A question-and-answer tutorial on nanobody substitutions against a bAvd-like domain-containing protein

The target is a bacterial bAvd-like domain-containing protein, and the binder is a nanobody, numbered here sequentially along its chain.

Target sequence: MKESPIFVKTFDLLKWVIGHTEKFPKTQRFFLAKRINDALFDFYELIGEAAKIKERQIVLLQQADVRLQRLKHYFRLALELRYVSFDQYTFLVKDAGEVGRLLGGWMKSLDNTRNHREGGSAGQR
Starting nanobody sequence: QVQLVESGGGSVQAGGSLRLSCAASGYTDSYITMAWFRQAPGKGDERVAVILKVDGLTNYADSVKGRFTISQDNAKNTVYLQMNSLKPEDTALYYCASGNIDSGGEWIYNWGQGTQVTVSS

A model of the two together, with the target as the first chain:
């Protein structure tokens, strides 16, 4: 029984991110660390909902994409505040990029299905 | 496979400047960072500067901060190292490296052959 790659990679990214944000200065654990963790937990929850709720899949995945962008932006702030290293930031960007490509592929598959359901040729792009 | 070719090395007096270039060819979409390393005689390798391809974010070793600047021209697939206020301690073989992460999460580097920089007092 194999989980979809996007769920496996996101869970691994969660473990990695939490391992770093828990080491932030105490003053930031309820602020920047929380913002970072929330973005990734929200992403994981949104893709989970999209897998179960067919009629809202595309909207949920679009909302997930927003959370992924927030994650990258807040991690960039952590880098500039020197809470993470350049190499740690680079790893995050690479891993989040891989998750983003999987998300993009999922959204494209839903667009193709919607276009074929009506039997029309509209939306060919 | 990325191929890297360095140029711009040479001899200069202390206080002088040099500009190194690193031209990348082949699968230039396969790397996420470019870095400059140096190896002085009898010493280990030191990463002196690194640049993230996607957004141009940079990082420097403390030994060169404020004196060296890494930059990129993505249209030419070329990375530069501007070295100012050179010191005899900067004498080393300078080489560029492209970095990526393999499927197992390990950093993989592809290395150039290097260009010699010699700083005389």
């Amino acid at each position: 029984m194999k989980e979809s790659p996007i769920f496996v990679k996101t869970f691994d990214l969660l473990k990695w991110v939490i391992g770093h944000t828990e080491k932030f200065p105490k003053t930031q654990r309820f602020f920047l660390a929380k913002r970072i963790n929330d973005a990734l937990f929200d992403f994981y929850e949104l893709i989970g909902e999209a897998a179960k709720i067919k009629e809202r899949q595309i909207v949920l995945l679009q909302q997930a994409d927003v959370r992924l962008q927030r994650l990258k932006h807040y991690f960039r702030l952590a880098l500039e505040l020197r809470y993470v290293s350049f190499d740690q930031y680079t790893f995050l960007v690479k891993d989040a990029g891989e998750v983003g490509r999987l998300l993009g592929g999922w959204m494209k598959s839903l667009d193709n299905t919607r276009n074929h359901r009506e039997g029309g040729s509209a939306g060919q792009r | 496979q990325v191929q890297l070719v360095e140029s711009g090395g040479g001899s200069v007096q202390a206080g002088g400047s040099l500009r190194l270039s690193c031209a990348a060819s082949g699968y230039t979409d396969s790397y996420i960072t470019m870095a400059w390393f140096r190896q002085a005689p009898g010493k280990g390798d030191e990463r002196v500067a690194v640049i993230l391809k996607v957004d141009g974010l940079t990082n420097y070793a403390d030994s060169v901060k404020g004196r060296f600047t890494i930059s990129q021209d993505n249209a030419k697939n070329t990375v530069y190292l501007q070295m100012n206020s050179l010191k005899p301690e900067d004498t080393a073989l300078y080489y560029c490296a492209s970095g990526n992460i393999d499927s197992g999460g390990e950093w993989i580097y592809n290395w150039g052959q290097g260009t010699q920089v010699t700083v005389s007092s």

The structures and outcomes below are all computed by a structural model; they are plausible, but no experiment has checked them.

1. Q: The starting nanobody is the first parent, the name used here for the best design so far. If we introduce asparagine 100 to glutamate, in the third CDR loop, should we expect the binder to improve?
A: No, a decline is predicted, and the starting nanobody remains the parent. The substitution swaps a neutral polar side chain for a negatively charged one. The model finds no reliable placement on the target for either version, so there are no contacts to explain the result.

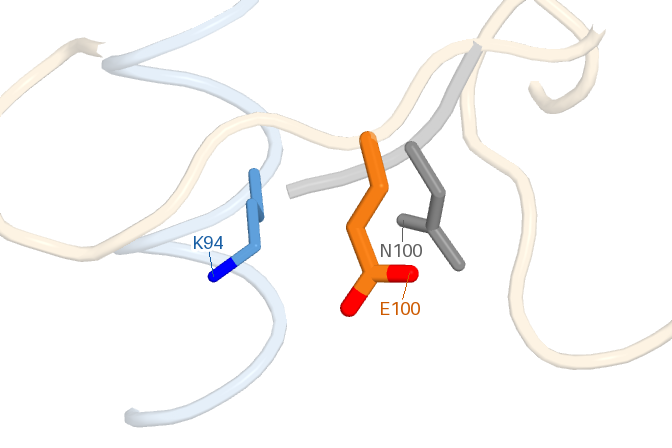
Asparagine 100 to glutamate in close-up, with the old side chain gray, the new one orange and the target's Lys94 blue. Here and below, any dashes link polar atoms that lie close in one sampled model; the discussion ignores those that don't recur across predictions.

2. Q: Report the expected binding outcome of isoleucine 32 to phenylalanine, in the first CDR loop, relative to the parent.
A: It is likely improved, and this mutant becomes the new parent. Ile32 has no dependable contacts, because the parent has no settled pose. Phe32 is modelled against the target's Thr90, Val93 and Lys94. A plausible reason is that the larger, aromatic side chain offers more nonpolar surface to this helical patch.

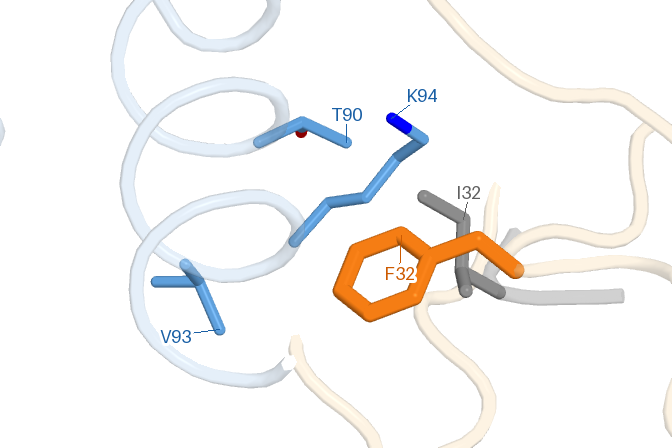
Isoleucine 32 to phenylalanine, with the target's Thr90, Val93 and Lys94.

3. Q: Might the mutant combining isoleucine 101 to phenylalanine with aspartate 102 to asparagine, both in the third CDR loop, be expected to bind the target more poorly?
A: Yes, much poorer binding is predicted, so the parent stays. In the parent, Ile101 lies against the target's Asp87, Thr90 and Phe91, while Asp102 makes only slight contact with Phe91. In the mutant the model no longer settles on a pose, and both sets of contacts go. Perhaps the bulkier Phe101 fits poorly where Ile101 sat, but the two substitutions are not separated here.

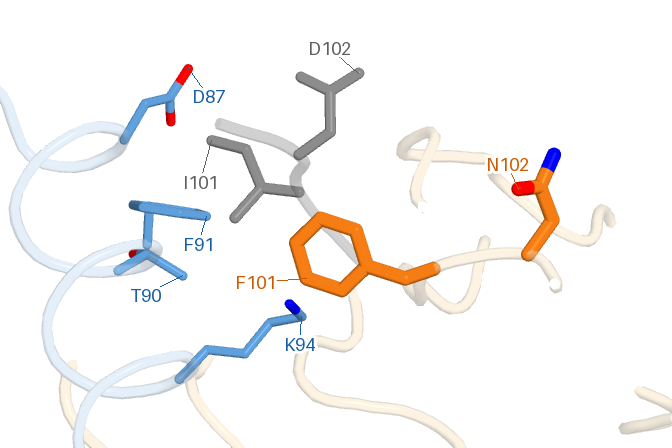
Isoleucine 101 to phenylalanine and aspartate 102 to asparagine, the mutant laid onto the parent's pose, with the target's Asp87, Thr90, Phe91 and Lys94.

4. Q: Describe the binding consequence of pairing phenylalanine 32 to isoleucine, in the first CDR loop, with valine 50 to alanine, in the second.
A: Decline, and a large one by prediction; the parent is unchanged. Phe32 gives up Thr90, Val93 and Lys94 on the target, Val50 gives up Phe86, and no dependable pose remains. The first substitution simply undoes the change in question 2, so it is expected to cost binding by itself. Alanine is smaller than valine and may add to the loss, though its share is unknown.

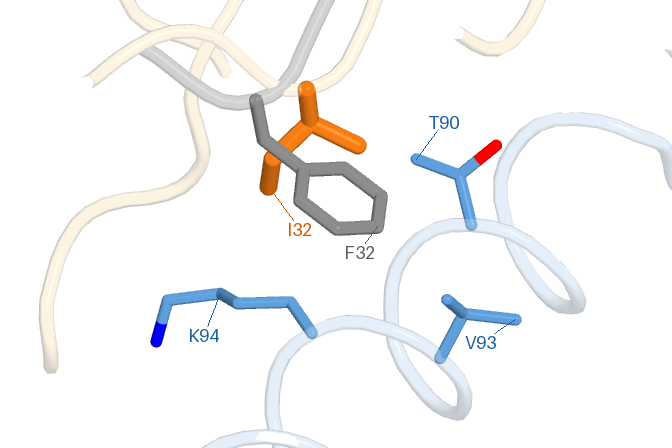
Phenylalanine 32 to isoleucine, with the target's Thr90, Val93 and Lys94.

5. Q: Tell me whether the mutant with aspartate 102 to asparagine and serine 103 to methionine, neighbours in the third CDR loop, gains or loses affinity for the target.
A: It is predicted to gain affinity, and it becomes the parent. Asn102 touches Phe91 as lightly as Asp102 did. Ser103 rests on Phe91, with its backbone hydrogen-bonded to the target's Trp16. Met103 keeps both and also reaches Asp12 and the side of Trp16. The longer, nonpolar methionine probably suits these aromatic neighbours, but the pair is tested only together.

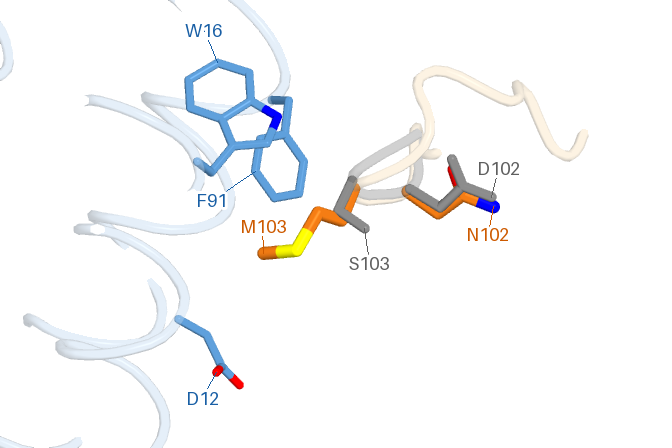
Serine 103 to methionine and aspartate 102 to asparagine, with the target's Asp12, Trp16 and Phe91.

6. Q: Would valine 50 to isoleucine, in the second CDR loop, together with isoleucine 101 to tyrosine, in the third, tighten or loosen the grip on the target?
A: Loosen it, by a wide margin in the prediction, so the parent carries on. Val50 had been in contact with the target's Phe86, and Ile101 with Asp87, Thr90 and Phe91. The mutant has no dependable pose, so neither new side chain can be given a contact. This result alone cannot say which substitution does the harm.

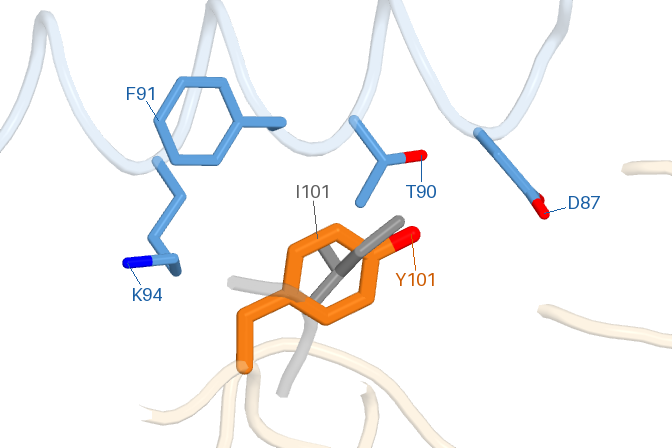
Isoleucine 101 to tyrosine, the mutant laid onto the parent's pose, with the target's Asp87, Thr90, Phe91 and Lys94.

7. Q: If we introduce threonine 33 to tryptophan, asparagine 59 to tyrosine and asparagine 102 to serine, one in each CDR loop, should we expect the binder to improve?
A: No, a steep decline is predicted, and the parent stands. Thr33 grazes the target's Thr90, Asn59 sits against Phe86, and Asn102 grazes Phe91. All of this disappears along with the confident pose. Two of the new side chains are large and aromatic, so crowding is a reasonable suspicion, but the three effects cannot be told apart.

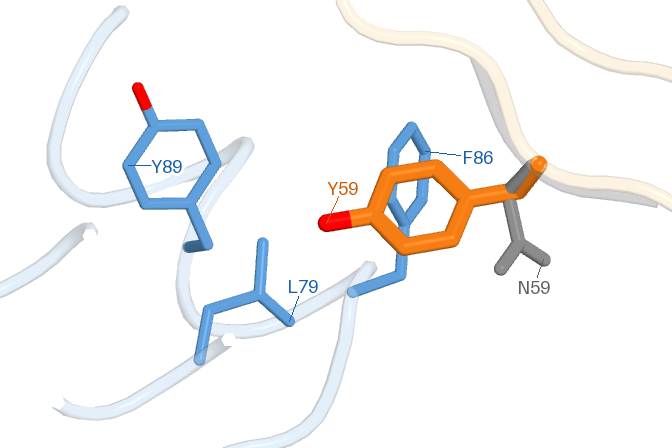
Asparagine 59 to tyrosine, the mutant laid onto the parent's pose, with the target's Leu79, Phe86 and Tyr89.

8. Q: Report the expected binding outcome of isoleucine 101 to tyrosine alone, relative to the parent.
A: It is likely much impaired, and the parent does not change. Yet Tyr101 has contacts of its own: its side chain hydrogen-bonds to the backbone of the target's Asp87, its backbone hydrogen-bonds to Lys94, and it lies against Thr90, Phe91 and Lys94. Meanwhile Met103 loses Asp12 and Trp16. Those losses may outweigh the new bonds. This substitution is therefore enough to account for a large drop like the one in question 6.

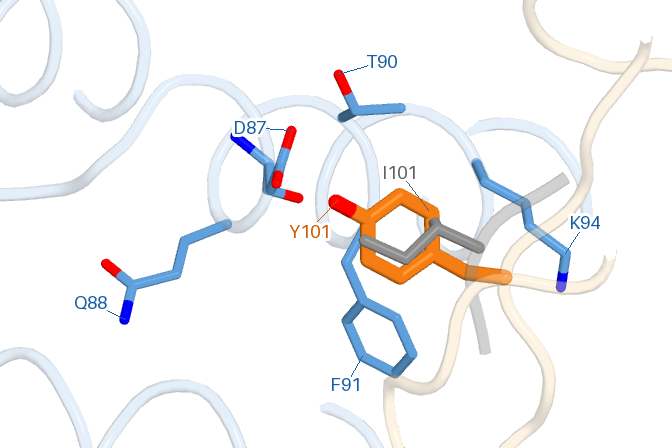
Isoleucine 101 to tyrosine, with the target's Asp87, Gln88, Thr90, Phe91 and Lys94.

9. Q: Might the mutant with valine 50 to isoleucine, asparagine 100 to glutamate and isoleucine 101 to tyrosine be expected to bind the target more poorly?
A: No, it is predicted to bind better, and it becomes the parent. Glu100 forms a salt bridge with the target's Lys94, which Asn100 only brushed. Tyr101 meets Asp87, Gln88 and Phe91, Ile50 stays on Phe86, and the binder's Tyr31 gains Val93, Lys94 and Gly97. Some contacts of Phe32 and Leu52 are lost. Question 6 tests the same mutant without Glu100 and predicts a large decline, so Glu100 makes the difference in this setting, probably through its charge opposite Lys94.

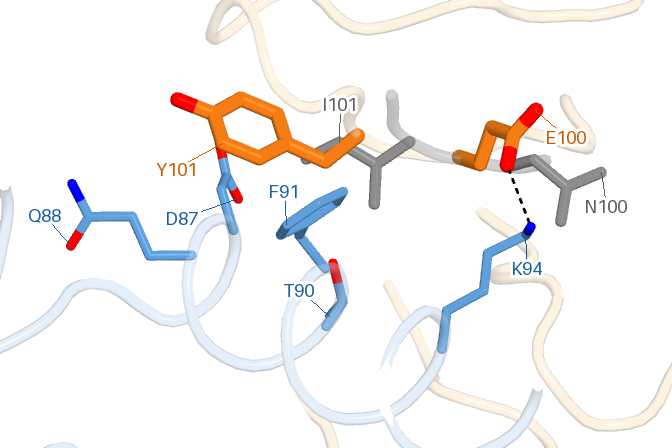
Isoleucine 101 to tyrosine and asparagine 100 to glutamate, with the target's Asp87, Gln88, Thr90, Phe91 and Lys94.

10. Q: Describe the binding consequence of tyrosine 101 to serine.
A: Decline, again a large one in the prediction, and the parent is kept. Tyr101 had covered the target's Asp87, Gln88 and Phe91, whereas Ser101 holds nothing steadily. The binder shifts: Tyr31 leaves Val93, Lys94 and Gly97, while Asn102 moves onto Phe91 and Trp107 onto Thr90. Serine is probably too small to replace the aromatic ring.

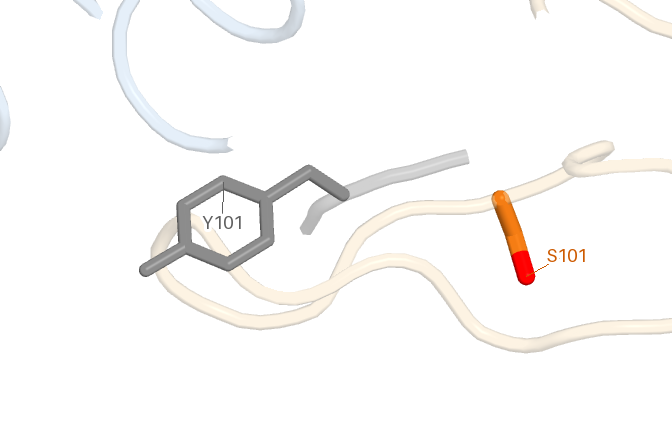
Tyrosine 101 to serine, the parent laid onto the mutant's pose, with no target residue close enough to be drawn.

11. Q: Tell me whether the mutant with leucine 57 to methionine, in the second CDR loop, and tryptophan 107 to arginine, in the third, gains or loses affinity for the target.
A: It is predicted to lose much of its affinity, so the parent remains. Met57 keeps Leu57's contacts with the target's Phe86 and Tyr89 but not Arg76. Arg107 exchanges Trp107's hydrogen bond with Asp87 for a salt bridge to the same residue, and adds a hydrogen bond to Thr90. Tyr31 loses Val93, Lys94 and Gly97. The new charge pairing evidently does not make up for the rest, though the blame cannot be divided.

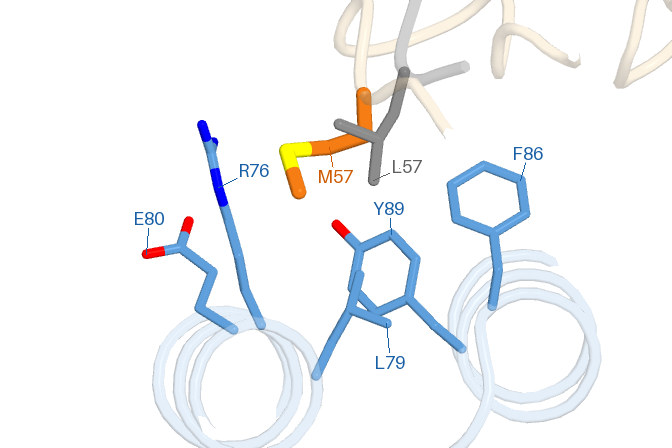
Leucine 57 to methionine, with the target's Arg76, Leu79, Glu80, Phe86 and Tyr89.

12. Q: Would threonine 28 to isoleucine, in the first CDR loop, tighten or loosen the grip on the target?
A: Tighten it, according to the prediction, and this mutant becomes the parent. Neither Thr28 nor Ile28 has a steady contact with the target, so the contacts offer no explanation.

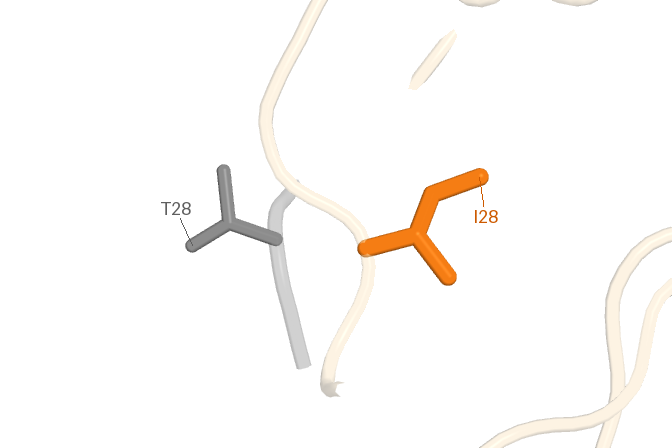
Threonine 28 to isoleucine, with no target residue close enough to be drawn.

13. Q: If we introduce aspartate 29 to serine, isoleucine 50 to valine and tryptophan 107 to tyrosine, one in each CDR loop, should we expect the binder to improve?
A: No, a large decline is predicted, and the parent holds its place. Asp29 has a salt bridge with the target's Arg101 that uncharged Ser29 cannot form. Trp107 both hydrogen-bonds to and lies against Asp87, while Tyr107 has no steady contact. Val50 still meets Phe86, and Phe32 loses Lys94. The missing salt bridge is a likely contributor, but the substitutions are not tested singly.

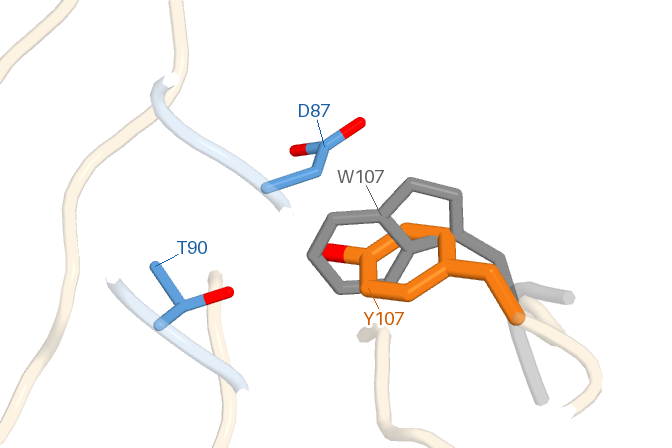
Tryptophan 107 to tyrosine, with the target's Asp87 and Thr90.

14. Q: Report the expected binding outcome of isoleucine 50 to asparagine relative to the parent.
A: It is likely impaired, and the parent stays. Asn50 still touches the target's Phe86, but Phe32 loses Lys94 and Thr33 loses Thr90. A polar side chain is probably a weaker partner for aromatic Phe86 than nonpolar isoleucine.

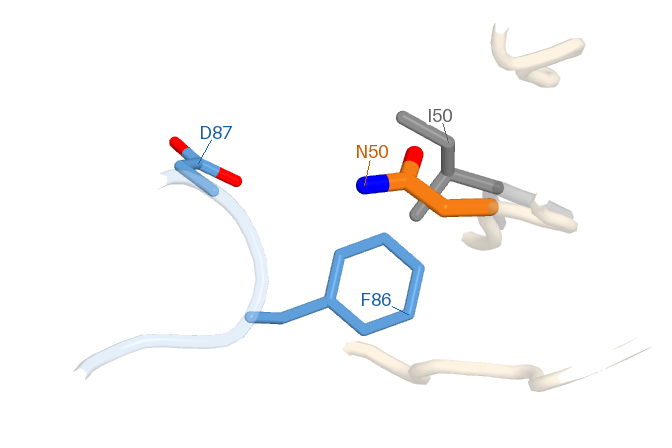
Isoleucine 50 to asparagine, with the target's Phe86 and Asp87.

15. Q: Might the mutant with isoleucine 50 to valine, asparagine 59 to aspartate and tyrosine 101 to arginine be expected to bind the target more poorly?
A: Yes, far more poorly by prediction, so the parent is retained. Val50 and Asp59 both keep contact with the target's Phe86. Arg101 keeps only Asp87 of the three residues Tyr101 met, losing Gln88 and Phe91, and Met103 loses Asp12 and Trp16. Arginine's charge may suit Asp87, but it lacks the aromatic ring that faced Phe91. The separate contributions remain unknown.

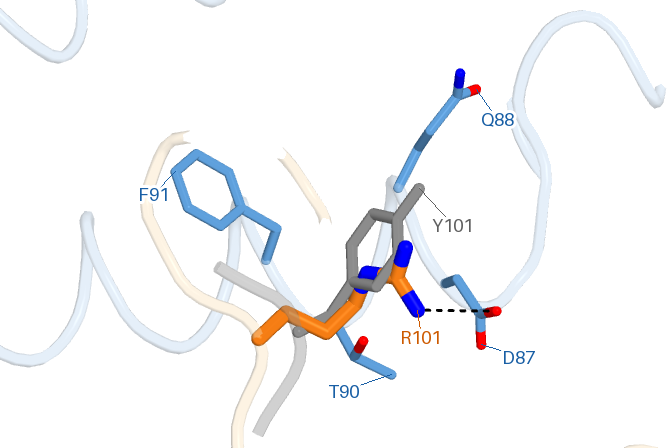
Tyrosine 101 to arginine, with the target's Asp87, Gln88, Thr90 and Phe91.

16. Q: Describe the binding consequence of asparagine 102 to glycine.
A: None, or close to it, is predicted, and the parent keeps Asn102. Both residues only graze the target's Phe91, so a side chain here probably contributes little.

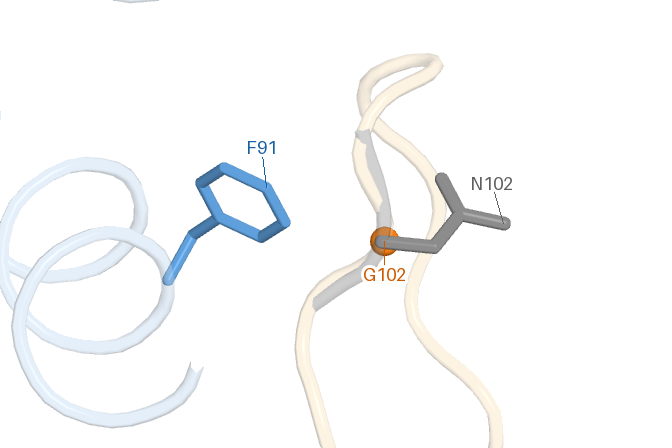
Asparagine 102 to glycine, with the target's Phe91.

The best design overall is therefore the mutant from question 12. It carries Ile28, Phe32, Ile50, Glu100, Tyr101, Asn102 and Met103, and it is predicted to bind far better than the starting nanobody, with a confident pose.

Final nanobody sequence: QVQLVESGGGSVQAGGSLRLSCAASGYIDSYFTMAWFRQAPGKGDERVAIILKVDGLTNYADSVKGRFTISQDNAKNTVYLQMNSLKPEDTALYYCASGEYNMGGEWIYNWGQGTQVTVSS

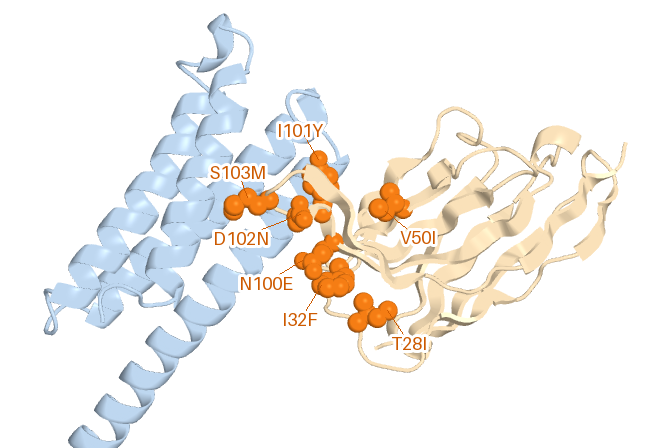
The whole final complex, target pale blue and binder pale orange, with the side chains that differ from the start as orange spheres.

What does this target want from a binder? The predictions favor nonpolar and aromatic side chains over its helical surface, with charges placed opposite its own. At position 32, phenylalanine is favored over isoleucine. Position 50, facing Phe86, favors isoleucine over asparagine; valine and alanine there appear only in mixed tests. Met103 reaches Asp12, Trp16 and Phe91, though its benefit is never separated from that of Asn102.

Positions 100 and 101 are best chosen together. Glu100 looks unhelpful in the starting nanobody but valuable beside Tyr101 and Ile50, where it pairs with Lys94. Tyr101 is costly beside Asn100, yet once Glu100 is present, replacing it with serine is costly too. Arginine at 101 also does badly, but only in company.

Asp29 opposite Arg101, Leu57 over Arg76, Phe86 and Tyr89, and Trp107 at Asp87 are sensible to keep, since every mutant that changes them is predicted to fall far behind, always with other substitutions present. Position 102 tolerates glycine, and Ile28 helps for reasons the contacts do not show. The predictions advise against small or polar replacements at the nonpolar contacts, and against counting on a new hydrogen bond or salt bridge to repay contacts lost elsewhere.